# An antibody Fv against an archaeal cupin

The target was a cupin domain-containing protein from Archaea, possibly a single domain of a longer chain. Cupins are built around a small barrel of beta strands.

Target sequence: MITRAVDTKTVKVTNKITRRMVVCGQKCQIIEFVLEKGAVIPAHRHPHEQIGYVQKGKLKMLIDGQISILTQGDGYWIEPNVEHEVEVLEDSIAIDVFSPPREDFKT

The binder was an antibody Fv, which began as follows: VH: EVKLEESGGGLVQAGGSMKLSCVASGFRFKRWAMNWVRQSPEKGLEWVAEIKAKDQDYATHYAESVKGRFSISRDDSRSTVYLQMNNLRAEDTGIYYCTRQRTWDQLAMAYWGQGTSVTVSS VL: DIVLTQSPASLAVSPGQRATISCRPSESLLEDGKNNLNWFQQKPGQPPKLLIYAGSKLQSGVPARFTGSGSGTDFSLNIHPMEEDDIAMYFCQQDNQYPYTFGGGTKLEIK

The site spanned strands bearing V11, V13, I17, F33, V40, I41, E85 and E87, loops bearing K16, P42, H44 and T107, and a short helix containing D104. Binder residues here always carry VH or VL, and bare residue names belong to the target. Numbering runs sequentially along each chain and follows no antibody scheme.

All structures were modelled, and computation alone decided whether a swap strengthened binding, weakened it or left it alone. Each mutant was built on the reference, the best design up to that point, and compared with it.

## CDR contacts around the site

In the starting model, VH W104 of CDR-H3 lay among V13, I17, F33, I41, P42 and H44. CDR-H1 reached the acidic pair E85 and E87, CDR-H2 met K16 and V40, and CDR-L1 rested against V11.

The first mutant, VH T103S with VL G33S, ranked far worse. VH T103 in CDR-H3 had only grazed H44, and VL G33 in CDR-L1 had only grazed T107, yet the mutant could not be placed reliably on the target. Such light contacts did not explain the loss. Removing a methyl group or replacing a flexible glycine can alter a loop's shape, and either swap might have done so.

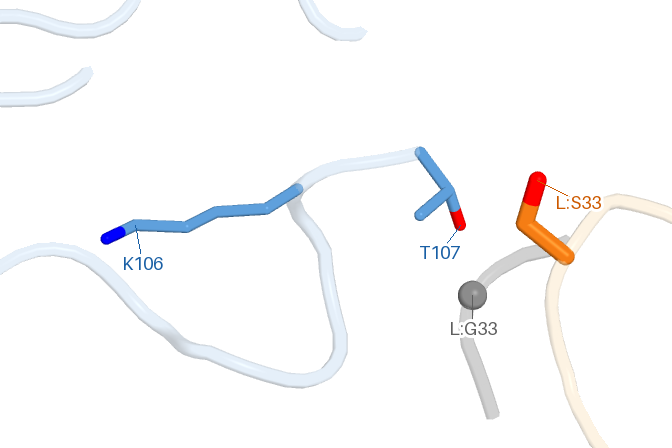
VL G33S near target K106 and T107, with the old side chain in gray, the new one in orange and target residues in blue. Dashes in these pictures mark polar contacts in a single prediction; the text follows the consensus of the predictions, so the two can differ.

VH Q56E, in CDR-H2, left predicted affinity about the same. The glutamine had brushed T14 and N15, while the glutamate brushed only N15. A salt bridge appeared elsewhere, between VL D32 and K9, without an evident benefit. This peripheral position seemed to tolerate a negative charge, but the starting design remained the reference.

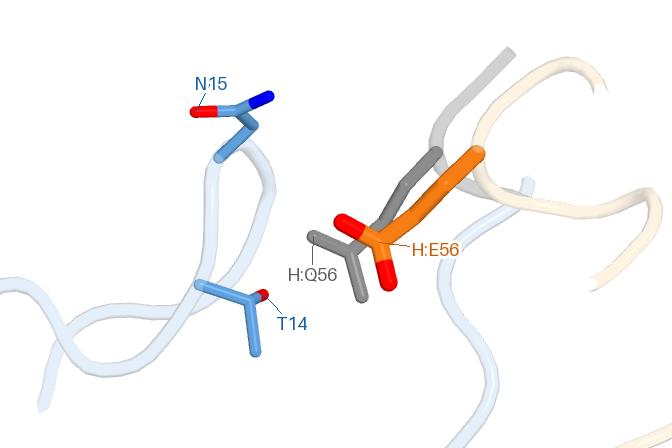
VH Q56E beside target T14 and N15.

With VH W32G and VL D32N, the modelled interaction became much weaker. VH W32 in CDR-H1 had lain against P42, and VL D32 in CDR-L1 against V11; the mutant gave no dependable complex. Aromatic rings pair well with proline, so losing the tryptophan was a plausible cause, though its effect could not be separated from the loss of the VL charge.

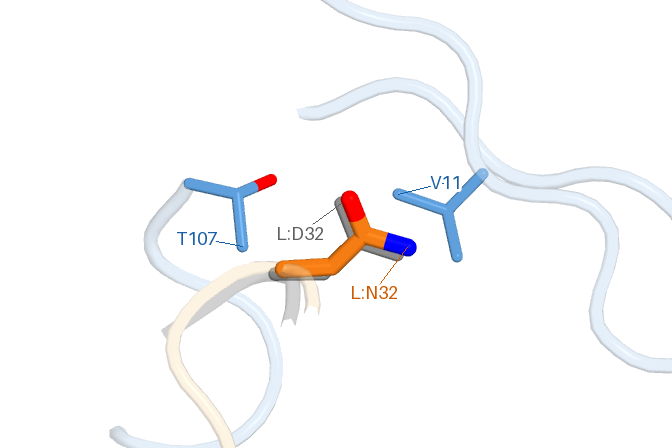
VL D32N near target V11 and T107, with the mutant laid onto the reference's pose.

VH T103N was expected to hurt greatly. Again a faint contact with H44 gave way to an uncertain placement, and this time only one residue had changed. Threonine branches at its beta carbon, which restricts the backbone, so it may have helped hold the neighbouring VH W104 in position.

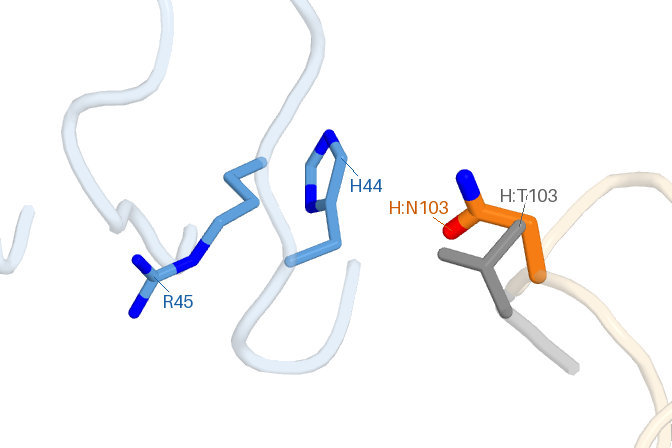
VH T103N near target H44 and R45.

Next came VH R28K/D55T, which was expected to be a much weaker binder. VH R28 in CDR-H1 had formed a salt bridge with E85. VH D55 in CDR-H2 had leaned on V40 and hydrogen-bonded through its backbone to K16. Lysine kept the positive charge, while threonine removed a negative one and added a branch close to the backbone. With no trustworthy model of the complex, neither swap could be singled out.

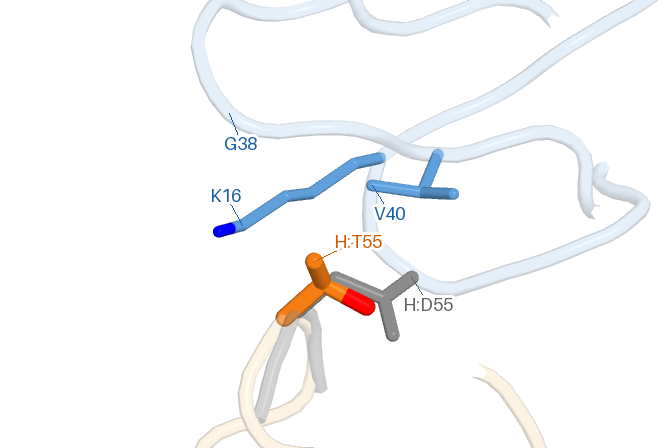
VH D55T near target K16, G38 and V40, with the mutant laid onto the reference's pose.

## CDR-H1 and the surface around P42

VH R31G increased predicted affinity and became the reference. The arginine had stretched across V40 and P42 and formed salt bridges with E85 and E87, whereas the glycine merely skimmed P42. Meanwhile, VH R28 settled against A43 and L62, VH D55 gained a hydrogen bond to the backbone of V40, and VL D32 lost its contact with V11.

Salt bridges are not automatically a net gain, because charged groups must shed water and long side chains must give up mobility. Here those costs may have outweighed the attraction, or removing the arginine may have let nearby residues fit better.

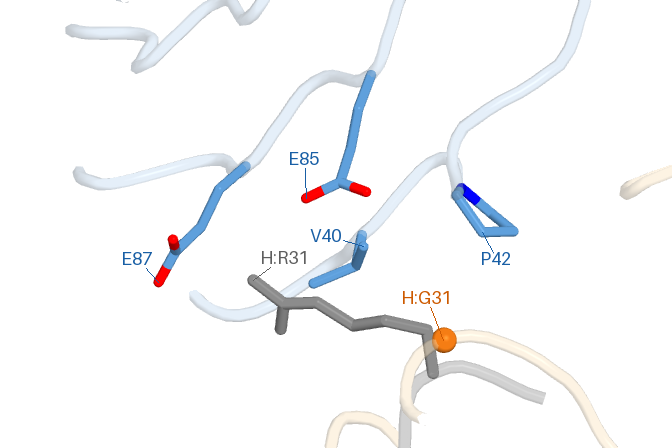
VH R31G with target V40, P42, E85 and E87.

The modelled interaction grew stronger with VH R28K/G31W, and both swaps were carried forward. VH K28 kept the salt bridge with E85 but gave up the arginine's contacts with A43 and L62. VH W31 covered V40 and P42, which the glycine had left largely free. VL D32 returned to V11, and VH D55 lost its new bond to V40.

A broad, uncharged ring suits a valine and proline surface, and it offered cover without arginine's charge. That was a likely source of the gain, although the two swaps were not separated. Lysine at VH 28 was evidently acceptable in this setting, casting some suspicion on VH D55T in the earlier pair.

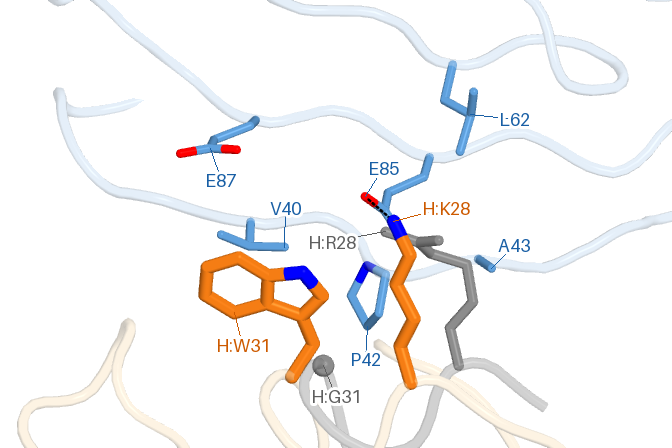
VH R28K/G31W with target V40, P42, A43, L62, E85 and E87.

## CDR-H2 between K16 and V40

VH D55M ranked far worse. The aspartate had sat against V40 with its backbone bonded to K16, but the methionine mutant found no reliable position on the target. Although a hydrophobic side chain might seem a natural partner for valine, this one may have been too long for the space.

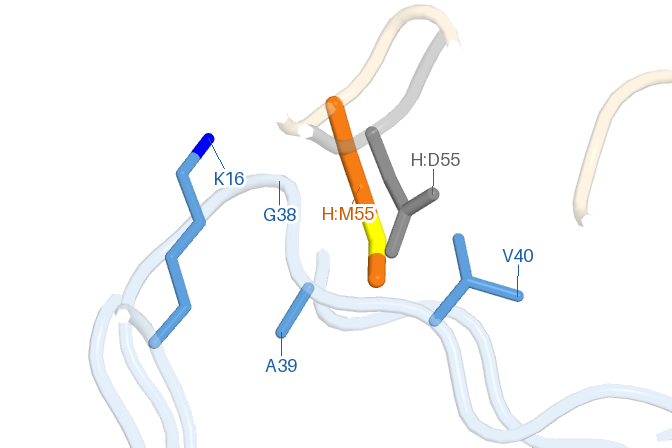
VH D55M near target K16, G38, A39 and V40.

VH D55S/Q56E was expected to be a stronger binder, and it took over as the reference. VH S55 preserved both the backbone bond to K16 and the contact with V40, and VH E56 brushed T14 and N15 as the glutamine had. The contact changes lay elsewhere. VH D57 formed a salt bridge with K16 and VH W104 reached T14, while VH D105 lost a contact with V13 and VH Q106 lost a hydrogen bond to D104.

The smaller serine may have let the loop settle so that VH D57 could meet K16. The earlier neutral result for VH Q56E pointed toward the serine, but it came from a different background, so a joint effect remained possible.

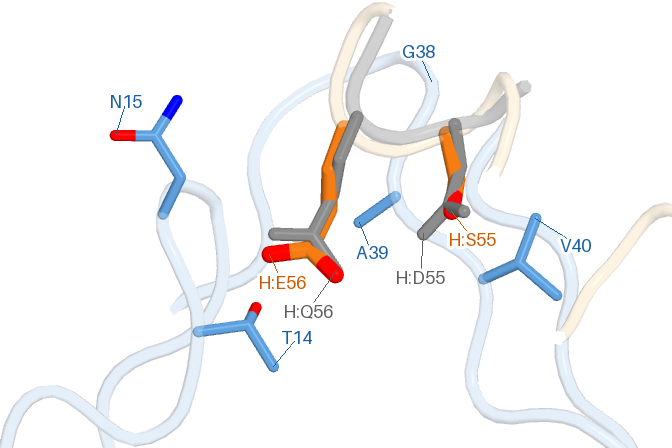
VH D55S/Q56E with target T14, N15, G38, A39 and V40.

Predicted affinity fell sharply with VH S55R. In place of the serine's fit against K16 and V40, there was no convincing arrangement of the complex. Arginine brought much more bulk and put a positive charge near K16, and either could have been unfavorable.

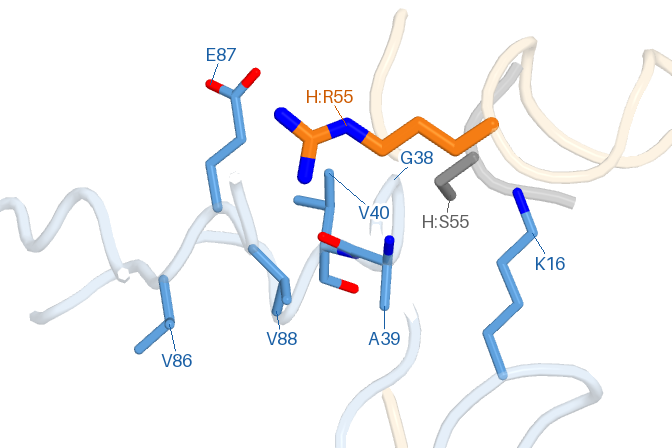
VH S55R near target K16, V40 and E87, with the mutant laid onto the reference's pose.

VH S55M combined with VL G33E was expected to be a far weaker binder. The methionine still touched V40, but the backbone bond to K16 disappeared, as did the salt bridge from VH D57. VL E33 pressed against T107 more than the glycine had, while VL D32 left V11. VH D105 regained V13 and VH Q106 regained its bond to D104, evidently without making up the difference. Losing hold of K16 fitted the earlier methionine result, though the VL swap may also have contributed.

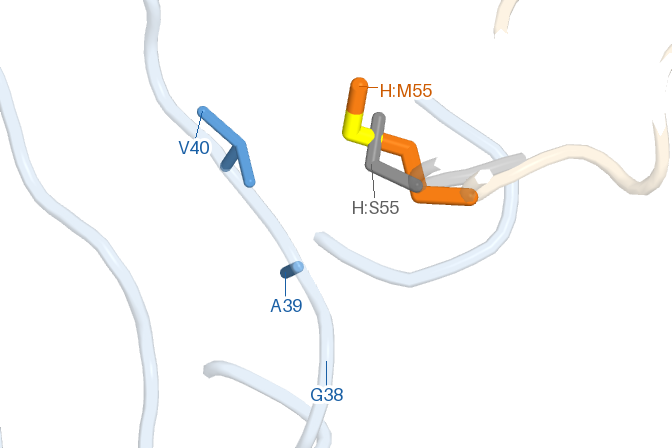
VH S55M beside target G38, A39 and V40.

## CDR-H3 and the other VH loops

VH S55G/D105Y weakened the modelled interaction. The glycine kept the backbone bond to K16 but no longer reached V40. In CDR-H3, VH D105 had sat close to the like charge of D104. The tyrosine removed that repulsion, lay against V13, D104 and F105, and hydrogen-bonded to R102 and D104. VH W31 also gained a hydrogen bond to E85, and VH Q106 one to D104.

Against these gains, VH W104 lost F33 and VL D32 lost a backbone bond to T107. The glycine may have loosened CDR-H2, or the tyrosine may have shifted VH W104. A richer set of contacts had not produced a better prediction, and the tyrosine's own effect remained unknown.

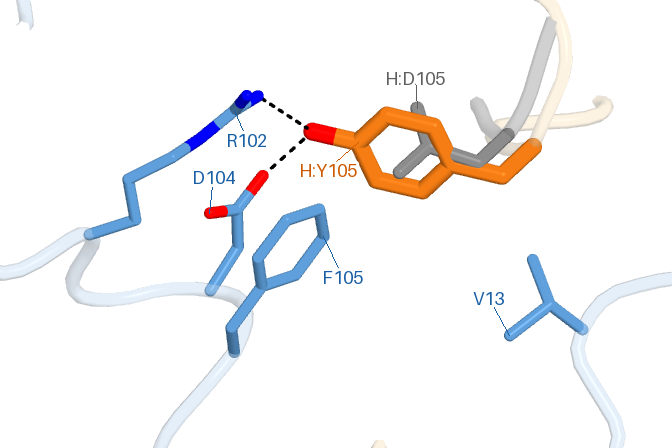
VH D105Y with target V13, R102, D104 and F105.

VH D57E, in CDR-H2, made essentially no difference to predicted affinity, and the reference stayed as it was. Glutamate formed a salt bridge with K16 just as aspartate had. The flexible lysine could presumably accommodate either length of acidic side chain.

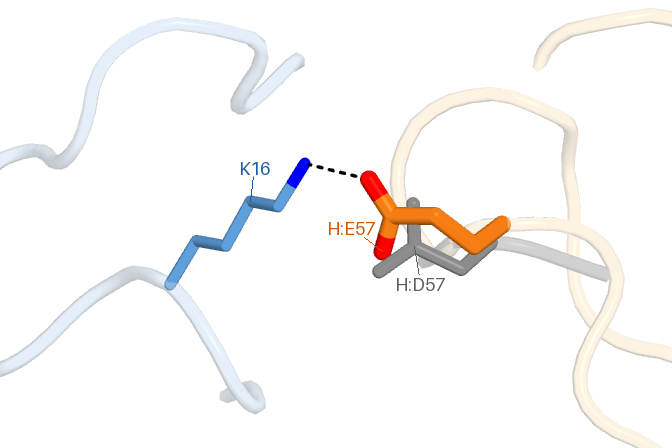
VH D57E beside target K16.

The pair VH W31R/T103G ranked far worse. It removed the ring covering V40 and P42 along with the threonine that grazed H44, and the resulting complex was too uncertain to read. Both swaps were suspect: replacing arginine at VH 31 had been predicted to help, and each previous mutant lacking VH T103 had fared badly.

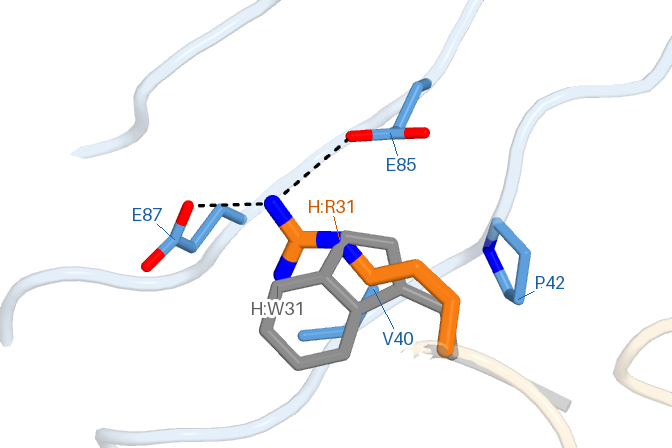
VH W31R with target V40, P42, E85 and E87.

VH S55F caused a large decrease in predicted affinity. The phenylalanine kept the backbone bond to K16 and spread over G38, A39 and V40, and VH D105 regained V13. However, VH D57 lost its salt bridge with K16. As with methionine, the added bulk may have displaced the loop at a cost that extra nonpolar contact could not repay.

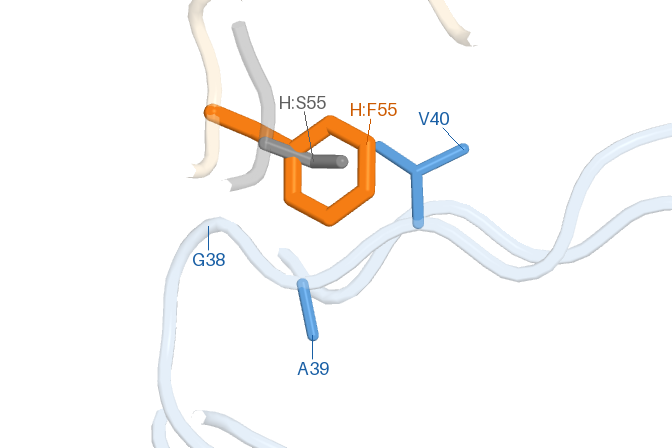
VH S55F against target G38, A39 and V40.

## The interface as a whole

The best design carried VH R28K/R31W/D55S/Q56E, with VL unchanged. It ranked far better than the starting design, and its interface was modelled with confidence.

Final sequences: VH: EVKLEESGGGLVQAGGSMKLSCVASGFKFKWWAMNWVRQSPEKGLEWVAEIKAKSEDYATHYAESVKGRFSISRDDSRSTVYLQMNNLRAEDTGIYYCTRQRTWDQLAMAYWGQGTSVTVSS VL: DIVLTQSPASLAVSPGQRATISCRPSESLLEDGKNNLNWFQQKPGQPPKLLIYAGSKLQSGVPARFTGSGSGTDFSLNIHPMEEDDIAMYFCQQDNQYPYTFGGGTKLEIK

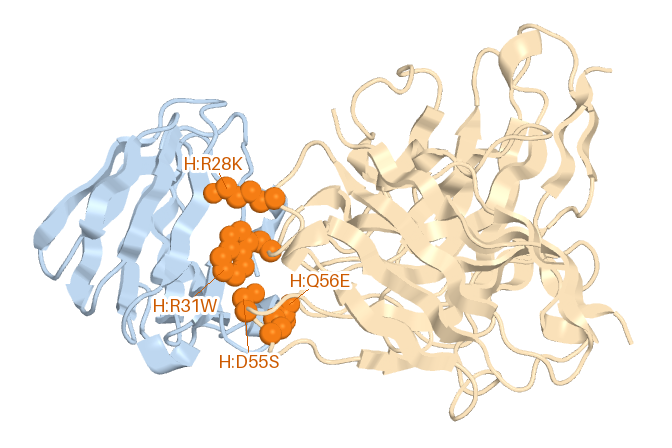
The whole final complex, with the target in pale blue, the binder in pale orange and side chains that differ from the start as orange spheres.

The predictions favored aromatic cover for the target's nonpolar surface. VH W104 lay among V13, T14, I17, F33, I41, P42 and H44, although it was never itself swapped. VH W31 covered V40 and P42, with VH W32 also against P42. Charged partners flanked these rings: a basic residue at VH 28 for E85, and an acidic one of either length at VH 57 for K16. VL D32 added contacts with V11 and T107. VH 56 accepted glutamine or glutamate, and the like-charge pairing of VH D105 with D104 remained unresolved.

The predictions also favored a small polar residue at VH 55, with serine in the best design, and keeping threonine at VH 103. They argued against methionine, arginine or phenylalanine at VH 55, and against arginine at VH 31 despite its salt bridges. Swaps at VH W32, VL D32 and VL G33 appeared only in pairs that ranked far worse, so the cautious choice was to leave those positions alone.